Scientist: How does a small helical binder cover a surface where greasy side chains lie among charges and exposed backbone, without leaving polar groups stranded? The target is the bacterial UPF0251 protein IPK13_03785, and the minibinder has 69 residues.

Target: MPRPFCRRRIQGFPAAPVFKPAGVPLRDLEEVVLALDEYEAIRLADLNGLYQEQASEEMGVSRTTFSRIVDAAHRKIADAIVHGKAIRIEGGPVIEEGPVTGTDRRPRCCERHAKQKG

Starting binder: SDDERFAARVYRLFMRVFRENRGRSAAEIRRAQRRRGRAFARRQGRSEAVFQRVFEFSSFIVALLAANS

Folding the sequences together gives this model.
Amino acid sequence: MPRPFCRRRIQGFPAAPVFKPAGVPLRDLEEVVLALDEYEAIRLADLNGLYQEQASEEMGVSRTTFSRIVDAAHRKIADAIVHGKAIRIEGGPVIEEGPVTGTDRRPRCCERHAKQKG
Amino acid sequence: SDDERFAARVYRLFMRVFRENRGRSAAEIRRAQRRRGRAFARRQGRSEAVFQRVFEFSSFIVALLAANS
Repeated sequence: MPRPFCRRRIQGFPAAPVFKPAGVPLRDLEEVVLALDEYEAIRLADLNGLYQEQASEEMGVSRTTFSRIVDAAHRKIADAIVHGKAIRIEGGPVIEEGPVTGTDRRPRCCERHAKQKG
Repeated sequence: SDDERFAARVYRLFMRVFRENRGRSAAEIRRAQRRRGRAFARRQGRSEAVFQRVFEFSSFIVALLAANS
């Protein structure tokens, strides 16, 4: 019996889908693909300063899953900075939440997270 | 690598500067990031060229994340 697919909740898409070094055309750059869930994870943890437990709740994933997402994001960012690569933000197993529905606790993904009595 | 560790530290510094200066203009935040980042780069023995590349990319990432908050 397959496990339920765990989707990550995000609040929207970034304003620009690609970041690149100035002065080099995109076609001349290697790309690192930062998934949308990876982008959301660093927004919550790094920009907003949420601890992993709080941030994982916002994304609807377990703390362990959140930690893996953040670690992957950090490796990709460092690689892009050091080697002058473009970062393309796309993909990932996500569900986009609009302002109207994005804060609801949905009974989904990472079963333990959905029923936590904190 | 040492370069990846440096870049990660600059990224973290820039995120901290942003959080400390919420409510200020983007220009004020970028100026603070440049000043603190350059001082940090000097302490790490990094050339101006290396700092400038890391600065440009790190500040873009912070600005984009902030636009979504």

Colleague: All the structures and binding outcomes here are computed predictions, and none has been measured.

Scientist: In binder helix 1, V10 has no stable contact, while Y11 hydrogen-bonds to target D46 and rests against D46 and I77. Verdict on V10F+Y11L?

Colleague: Strongly detrimental, by prediction, with no reliable bound arrangement. Leucine cannot make tyrosine's hydrogen bond, which may matter, but either swap could be responsible.

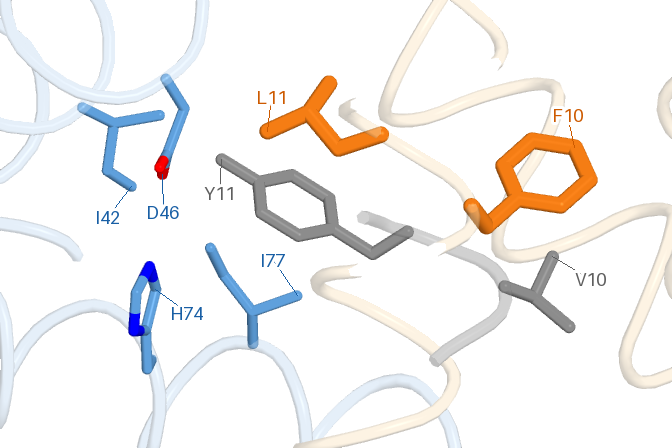
V10F+Y11L near target I42, D46, H74 and I77, with old side chains gray, new ones orange and target residues blue. Throughout, dashed lines are the polar contacts of just the one model drawn; the description keeps to bonds found in a majority of the models.

Scientist: Nearby, binder M15 lies against target D46 and L47. Does M15Y raise, lower or preserve predicted binding?

Colleague: Lowers it sharply, and the placement becomes uncertain. A rigid ring may not fit where flexible methionine does.

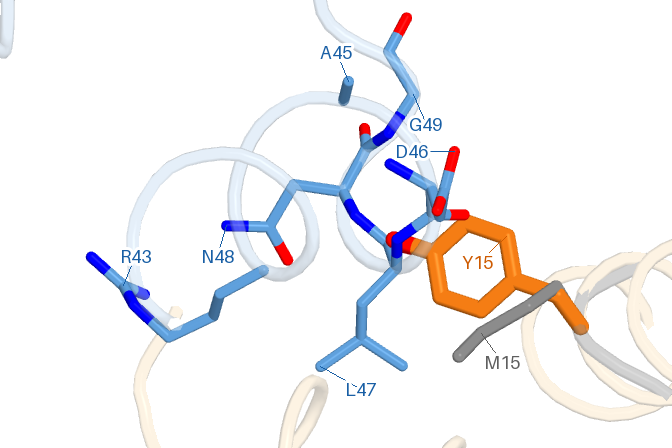
M15Y overlaid on the earlier pose, near target D46 and L47.

Scientist: Binder A7 touches target I81, and I61, in helix 3, touches target F19, I81 and I87. Should A7L+I61Y bind worse than the baseline, our best design so far?

Colleague: Yes, far worse in the prediction, with no dependable complex. Both swaps add bulk around I81, so crowding is plausible.

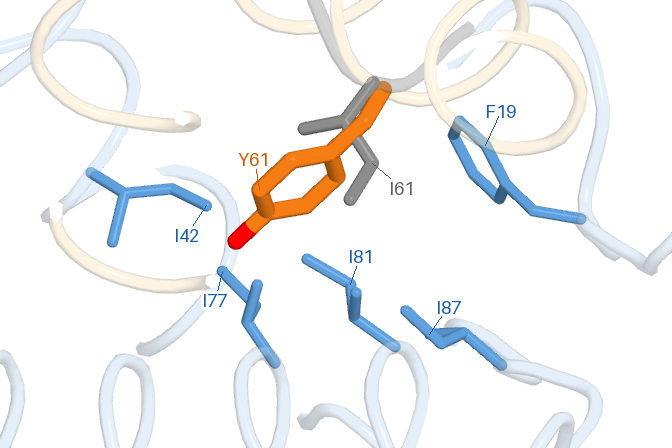
I61Y overlaid on the earlier pose, near target F19, I81 and I87.

Scientist: Binder L65, in helix 3, meets target Y39, I42, R43 and L47. Verdict on L65Y?

Colleague: Neutral, as modelled. Tyrosine keeps those neighbours, suggesting room for a ring, although binder Y11 and R53 lose their hydrogen bonds to the target. Leucine stays.

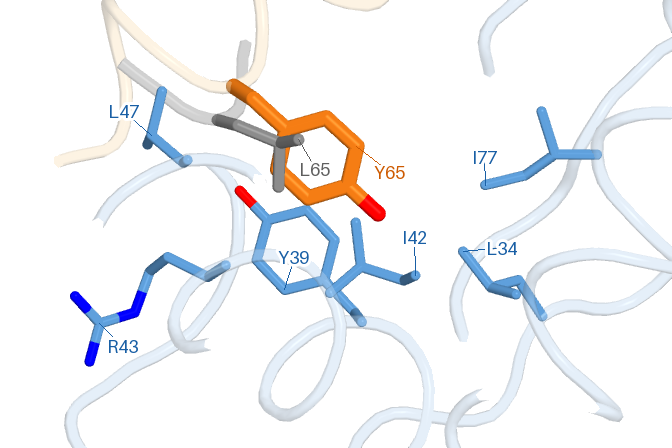
L65Y among target Y39, I42, R43 and L47.

Scientist: Back to binder I61, against target F19, I81 and I87. Does I61M raise, lower or preserve binding?

Colleague: It is predicted to preserve it. Methionine only grazes target F19, L34, I42, I77 and I87, and binder R53 loses its hydrogen bond. A flexible nonpolar chain seems tolerated but isn't adopted.

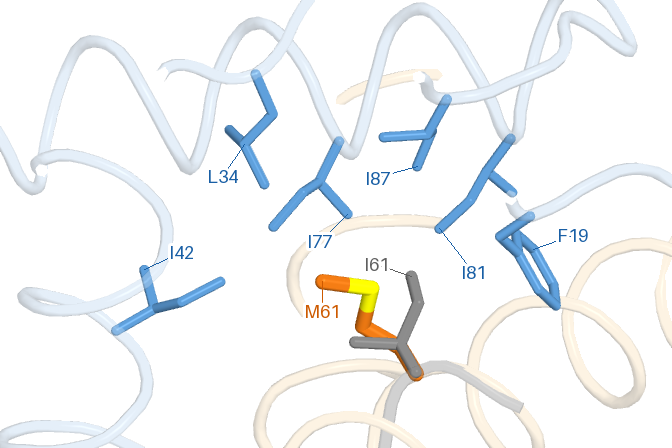
I61M among target F19, I77, I81 and I87.

Scientist: A7L+L65V alters the binder's contacts with target I81 and with the patch around Y39 and I42. Should it bind worse than the baseline?

Colleague: Yes, it is expected to be much worse, with no trustworthy placement. Both trials containing A7L fare badly, hinting that position 7 lacks room, though neither isolates it.

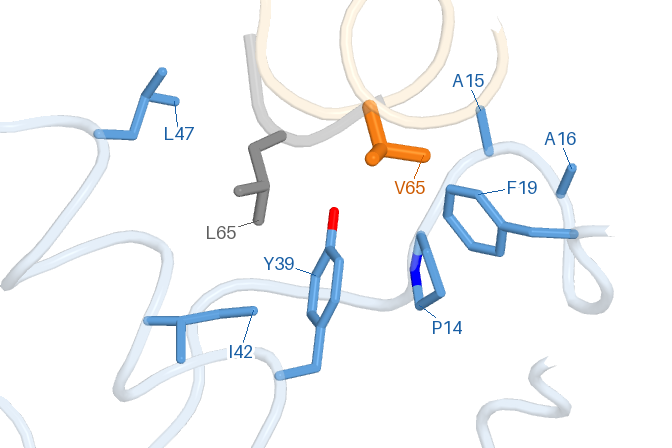
L65V overlaid on the earlier pose, near target Y39, I42 and L47.

Scientist: Verdict on Y11N alone, replacing the binder ring that meets target D46 and I77?

Colleague: Heavily detrimental in the prediction, and no clear complex emerges. Asparagine can hydrogen-bond but, like leucine, probably lacks tyrosine's reach and broad surface.

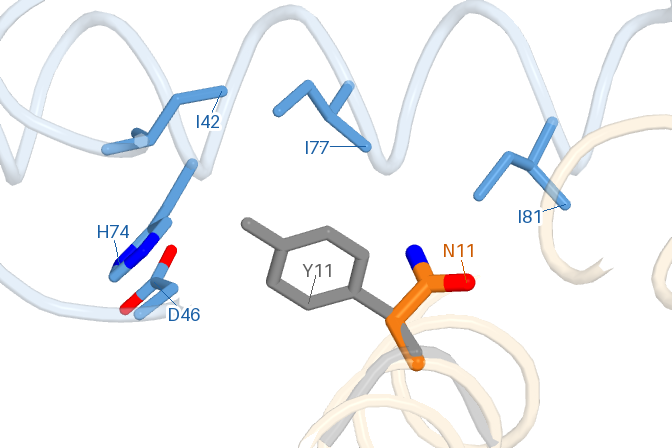
Y11N overlaid on the earlier pose, near target D46 and I77.

Scientist: Binder M15 covers target D46 and L47, while A66 in helix 3 just brushes L47. Does M15E+A66E raise, lower or preserve binding?

Colleague: Lowers predicted binding greatly, leaving the contacts unresolved. A carboxylate beside D46 would probably be repelled, but A66E may contribute too.

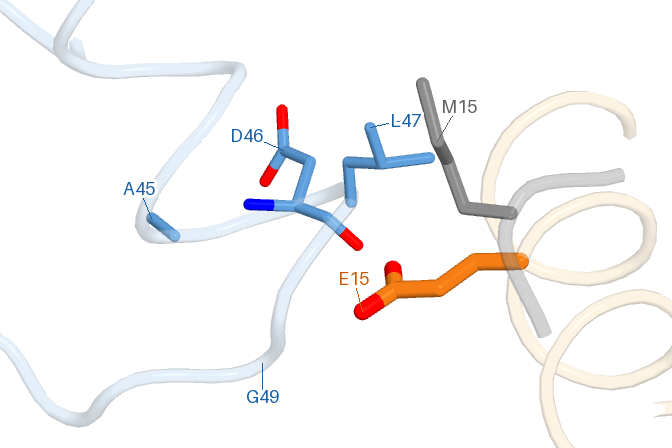
M15E overlaid on the earlier pose, near target D46 and L47.

Scientist: Binder E4, early in helix 1, touches target V82 and sits near the similarly charged D79. Should E4D bind worse than the baseline?

Colleague: Yes, worse as computed, without a reliable pose. The shorter chain might hold its charge more awkwardly near D79, but that is conjecture.

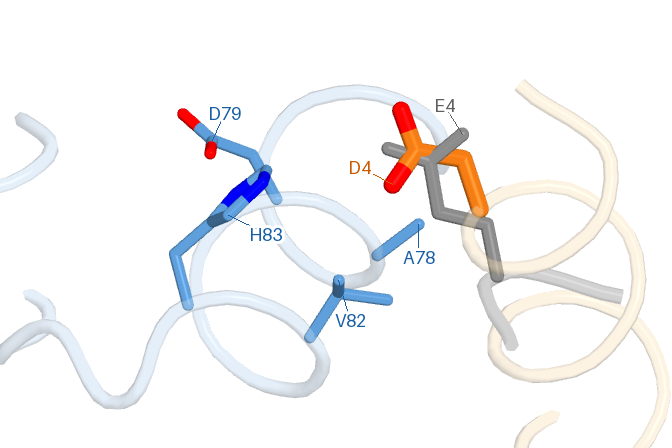
E4D near target D79 and V82.

Scientist: Binder F57, in helix 3, nestles among target F19, K20, A80, I81, K85 and I87. Verdict on F57Y?

Colleague: Strongly beneficial, by prediction, and it becomes the baseline. The ring meets target K20, P21, A80 and I81, and the residue hydrogen-bonds to K85's backbone. The added hydroxyl probably satisfies a polar group beside the greasy patch. Elsewhere, binder N68 gains a bond to target A16's backbone, while R53 loses its bond to V82.

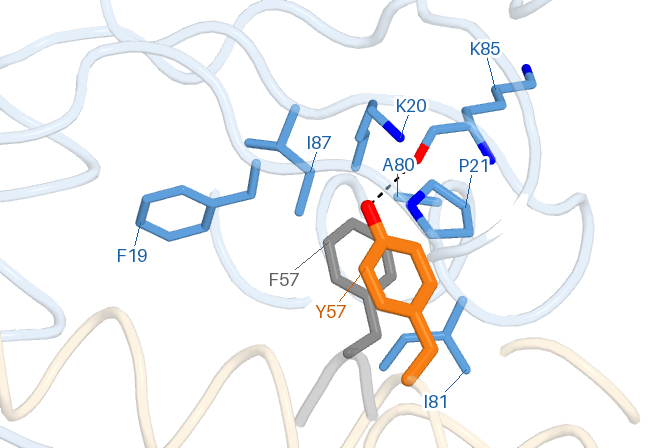
F57Y among target K20, P21, A80, I81 and K85.

Scientist: Binder F60 now only skims target K20, and I61 touches target I81 and I87. Does F60Q+I61L raise, lower or preserve binding?

Colleague: Raises predicted binding, so both swaps carry forward. Q60 meets target F19, L61 meets F19, I77 and I87, and binder Y57 gains contact with F19, G84 and I87. The helix may seat better around F19, but the credit belongs to the pair.

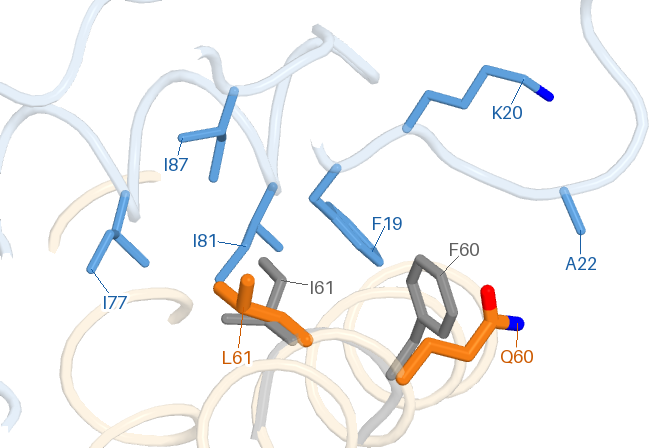
F60Q+I61L near target F19, K20, I77 and I87.

Scientist: Binder A8, in helix 1, lightly touches target H74 and A78. Should A8S bind worse than this baseline?

Colleague: No, about the same in the model. Serine's contact is equally faint, so its hydroxyl apparently adds little. Alanine stays.

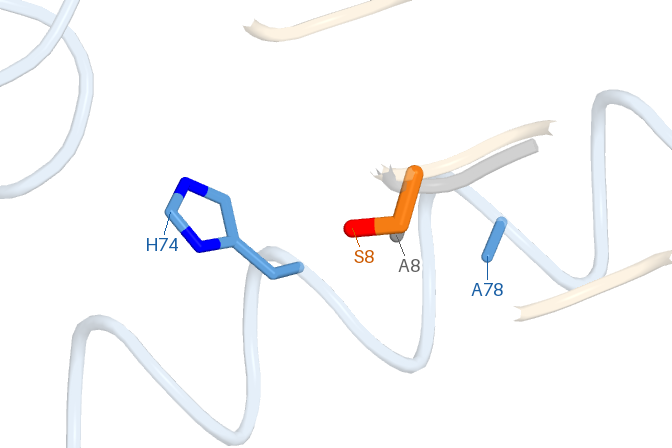
A8S beside target H74 and A78.

Scientist: Binder E4 now rests on target A78 and V82, still near D79. Verdict on E4A?

Colleague: Predicted neutral, and not kept. Alanine hardly reaches A78 and V82. Lost packing may offset relieved repulsion, or glutamate may simply contribute little.

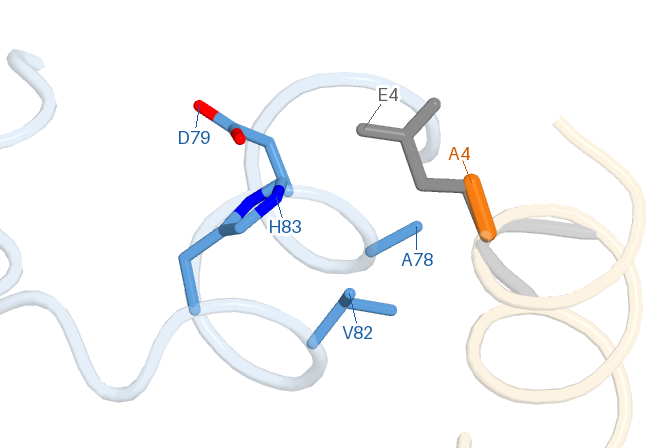
E4A near target A78, D79 and V82.

Scientist: Binder A66 grazes target L47, and N68, ending helix 3, touches target P14 and bonds to A16's backbone. Does A66D+N68I raise, lower or preserve binding?

Colleague: Preserves it, as computed, so the baseline stands. D66 remains peripheral, while I68 lies against target P14, A16 and Y39. Nonpolar contact may compensate for the missing hydrogen bond.

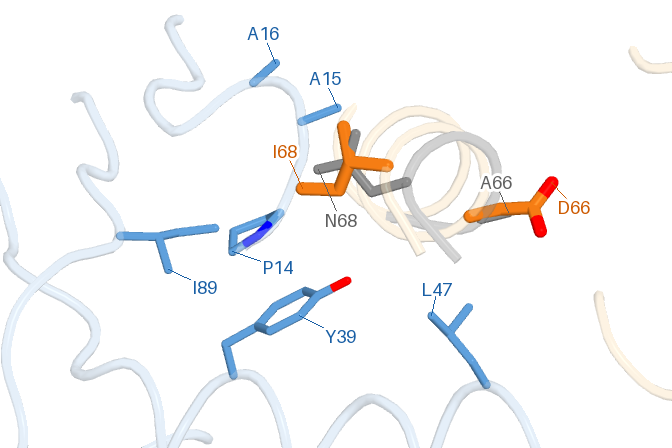
A66D+N68I near target P14, A16, Y39 and L47.

Scientist: Binder R19, in helix 1, bonds to target D46's backbone and touches L47 and G49. Should R19Y bind worse than the baseline?

Colleague: Yes, it is predicted to. Tyrosine meets target N48 and G49 but loses the bond, and binder R22 loses its own to L47's backbone. Those losses seem to outweigh binder Q60's new bonds to the backbone of target K20 and A22.

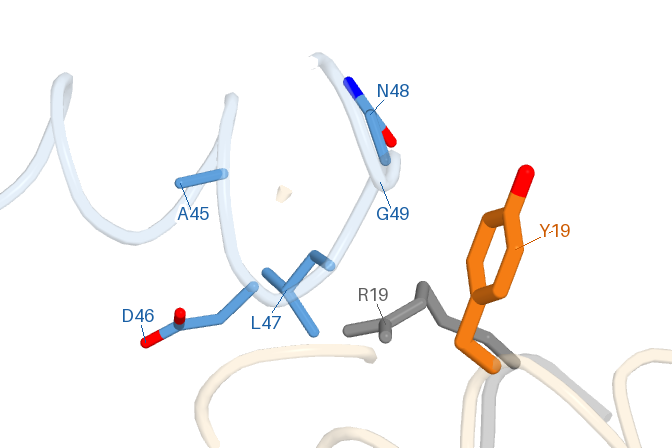
R19Y near target D46, L47, N48 and G49.

Scientist: Binder R12, in helix 1, touches target H74, while Y57 sits among target F19, P21, I81 and their neighbours, bonded to K85. Verdict on R12E+Y57T?

Colleague: Detrimental, as modelled. E12 still touches H74, but T57 retains only I81. Losing the ring and its bond is the likelier cause, though it isn't isolated.

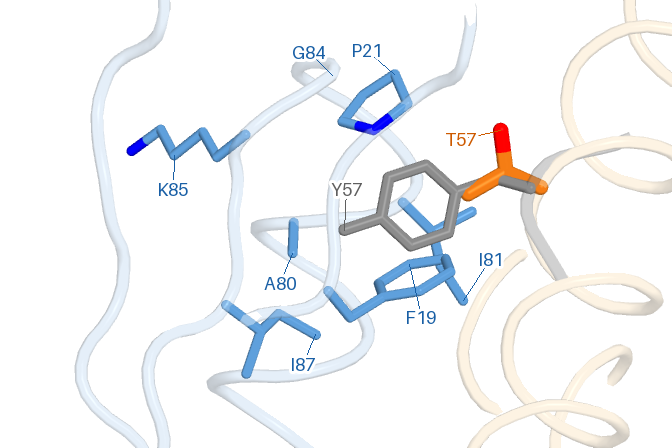
Y57T among target F19, P21, I81 and K85.

Scientist: Binder L64, in helix 3, leans on target F19. Does L64F raise, lower or preserve binding?

Colleague: Raises it in the prediction, giving a new baseline. Phenylalanine spans target A16, V18, F19 and I89, probably burying nonpolar surface that leucine leaves open. Binder Q60 and N68 also gain bonds to the backbone of target A22 and A15, respectively.

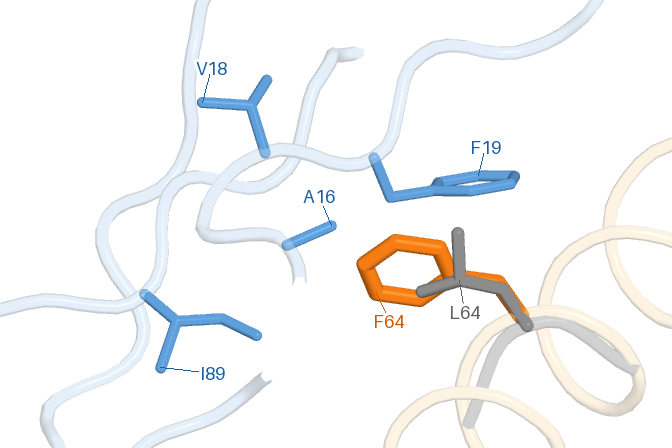
L64F against target A16, V18, F19 and I89.

Scientist: Binder E4 still touches target A78 and V82 near D79, and R22, in a binder loop, bonds to target L47's backbone. Should E4T+R22M bind worse than the baseline?

Colleague: No, predicted binding is about the same, and neither swap is kept. T4 touches A78, while M22 has no lasting contact. The loop's bond may be dispensable, or removing the charge near D79 may compensate.

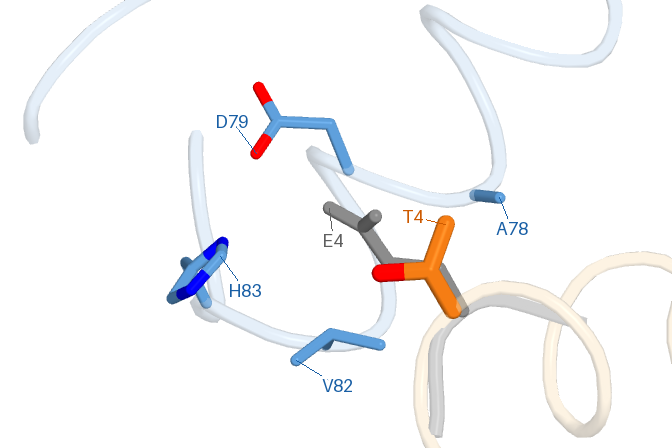
E4T near target A78, D79 and V82.

Scientist: Binder R19 and Y57 hold the target backbone at D46 and K85, respectively. Verdict on R19Y+Y57Q?

Colleague: Detrimental, by prediction. Y19 touches target N48 and G49, Q57 keeps only P21 and I81, and both bonds disappear. R19Y is unfavourable alone, so glutamine's share is uncertain.

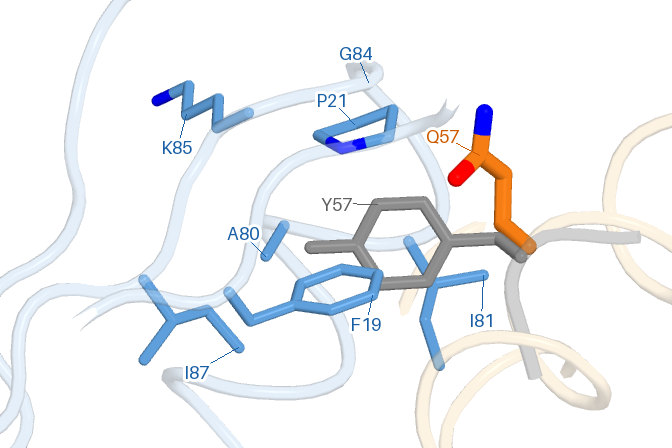
Y57Q among target F19, P21, I81 and K85.

Scientist: Which design comes out best overall?

Colleague: The one carrying F57Y+F60Q+I61L+L64F, predicted to bind far better than the start, with a confidently modelled interface.

Its sequence: SDDERFAARVYRLFMRVFRENRGRSAAEIRRAQRRRGRAFARRQGRSEAVFQRVFEYSSQLVAFLAANS

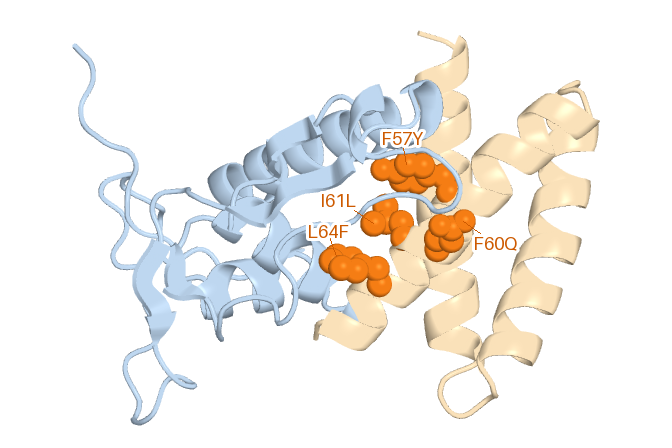
The final complex, with the target pale blue, the binder pale orange and side chains that differ from the start as orange spheres.

Scientist: So what does this target want from a binder?

Colleague: The predictions favor nonpolar packing edged with hydrogen bonds to the target's backbone. On binder helix 3, that means tyrosine at 57 reaching target K85, phenylalanine at 64 covering V18, F19 and I89, and glutamine at 60 paired with leucine at 61. Position 65 accepts leucine or tyrosine.

On helix 1, they favor keeping tyrosine at 11, flexible methionine at 15 and arginine at 19, all gathered around target D46 and L47. Binder positions 4, 8 and 68 allow some variation. The predictions discourage shortening 11, putting tyrosine at 15 or 19, and aspartate at 4. On the weaker evidence of paired swaps, they also discourage bulk at 7, an acid at 15 and losing the ring at 57.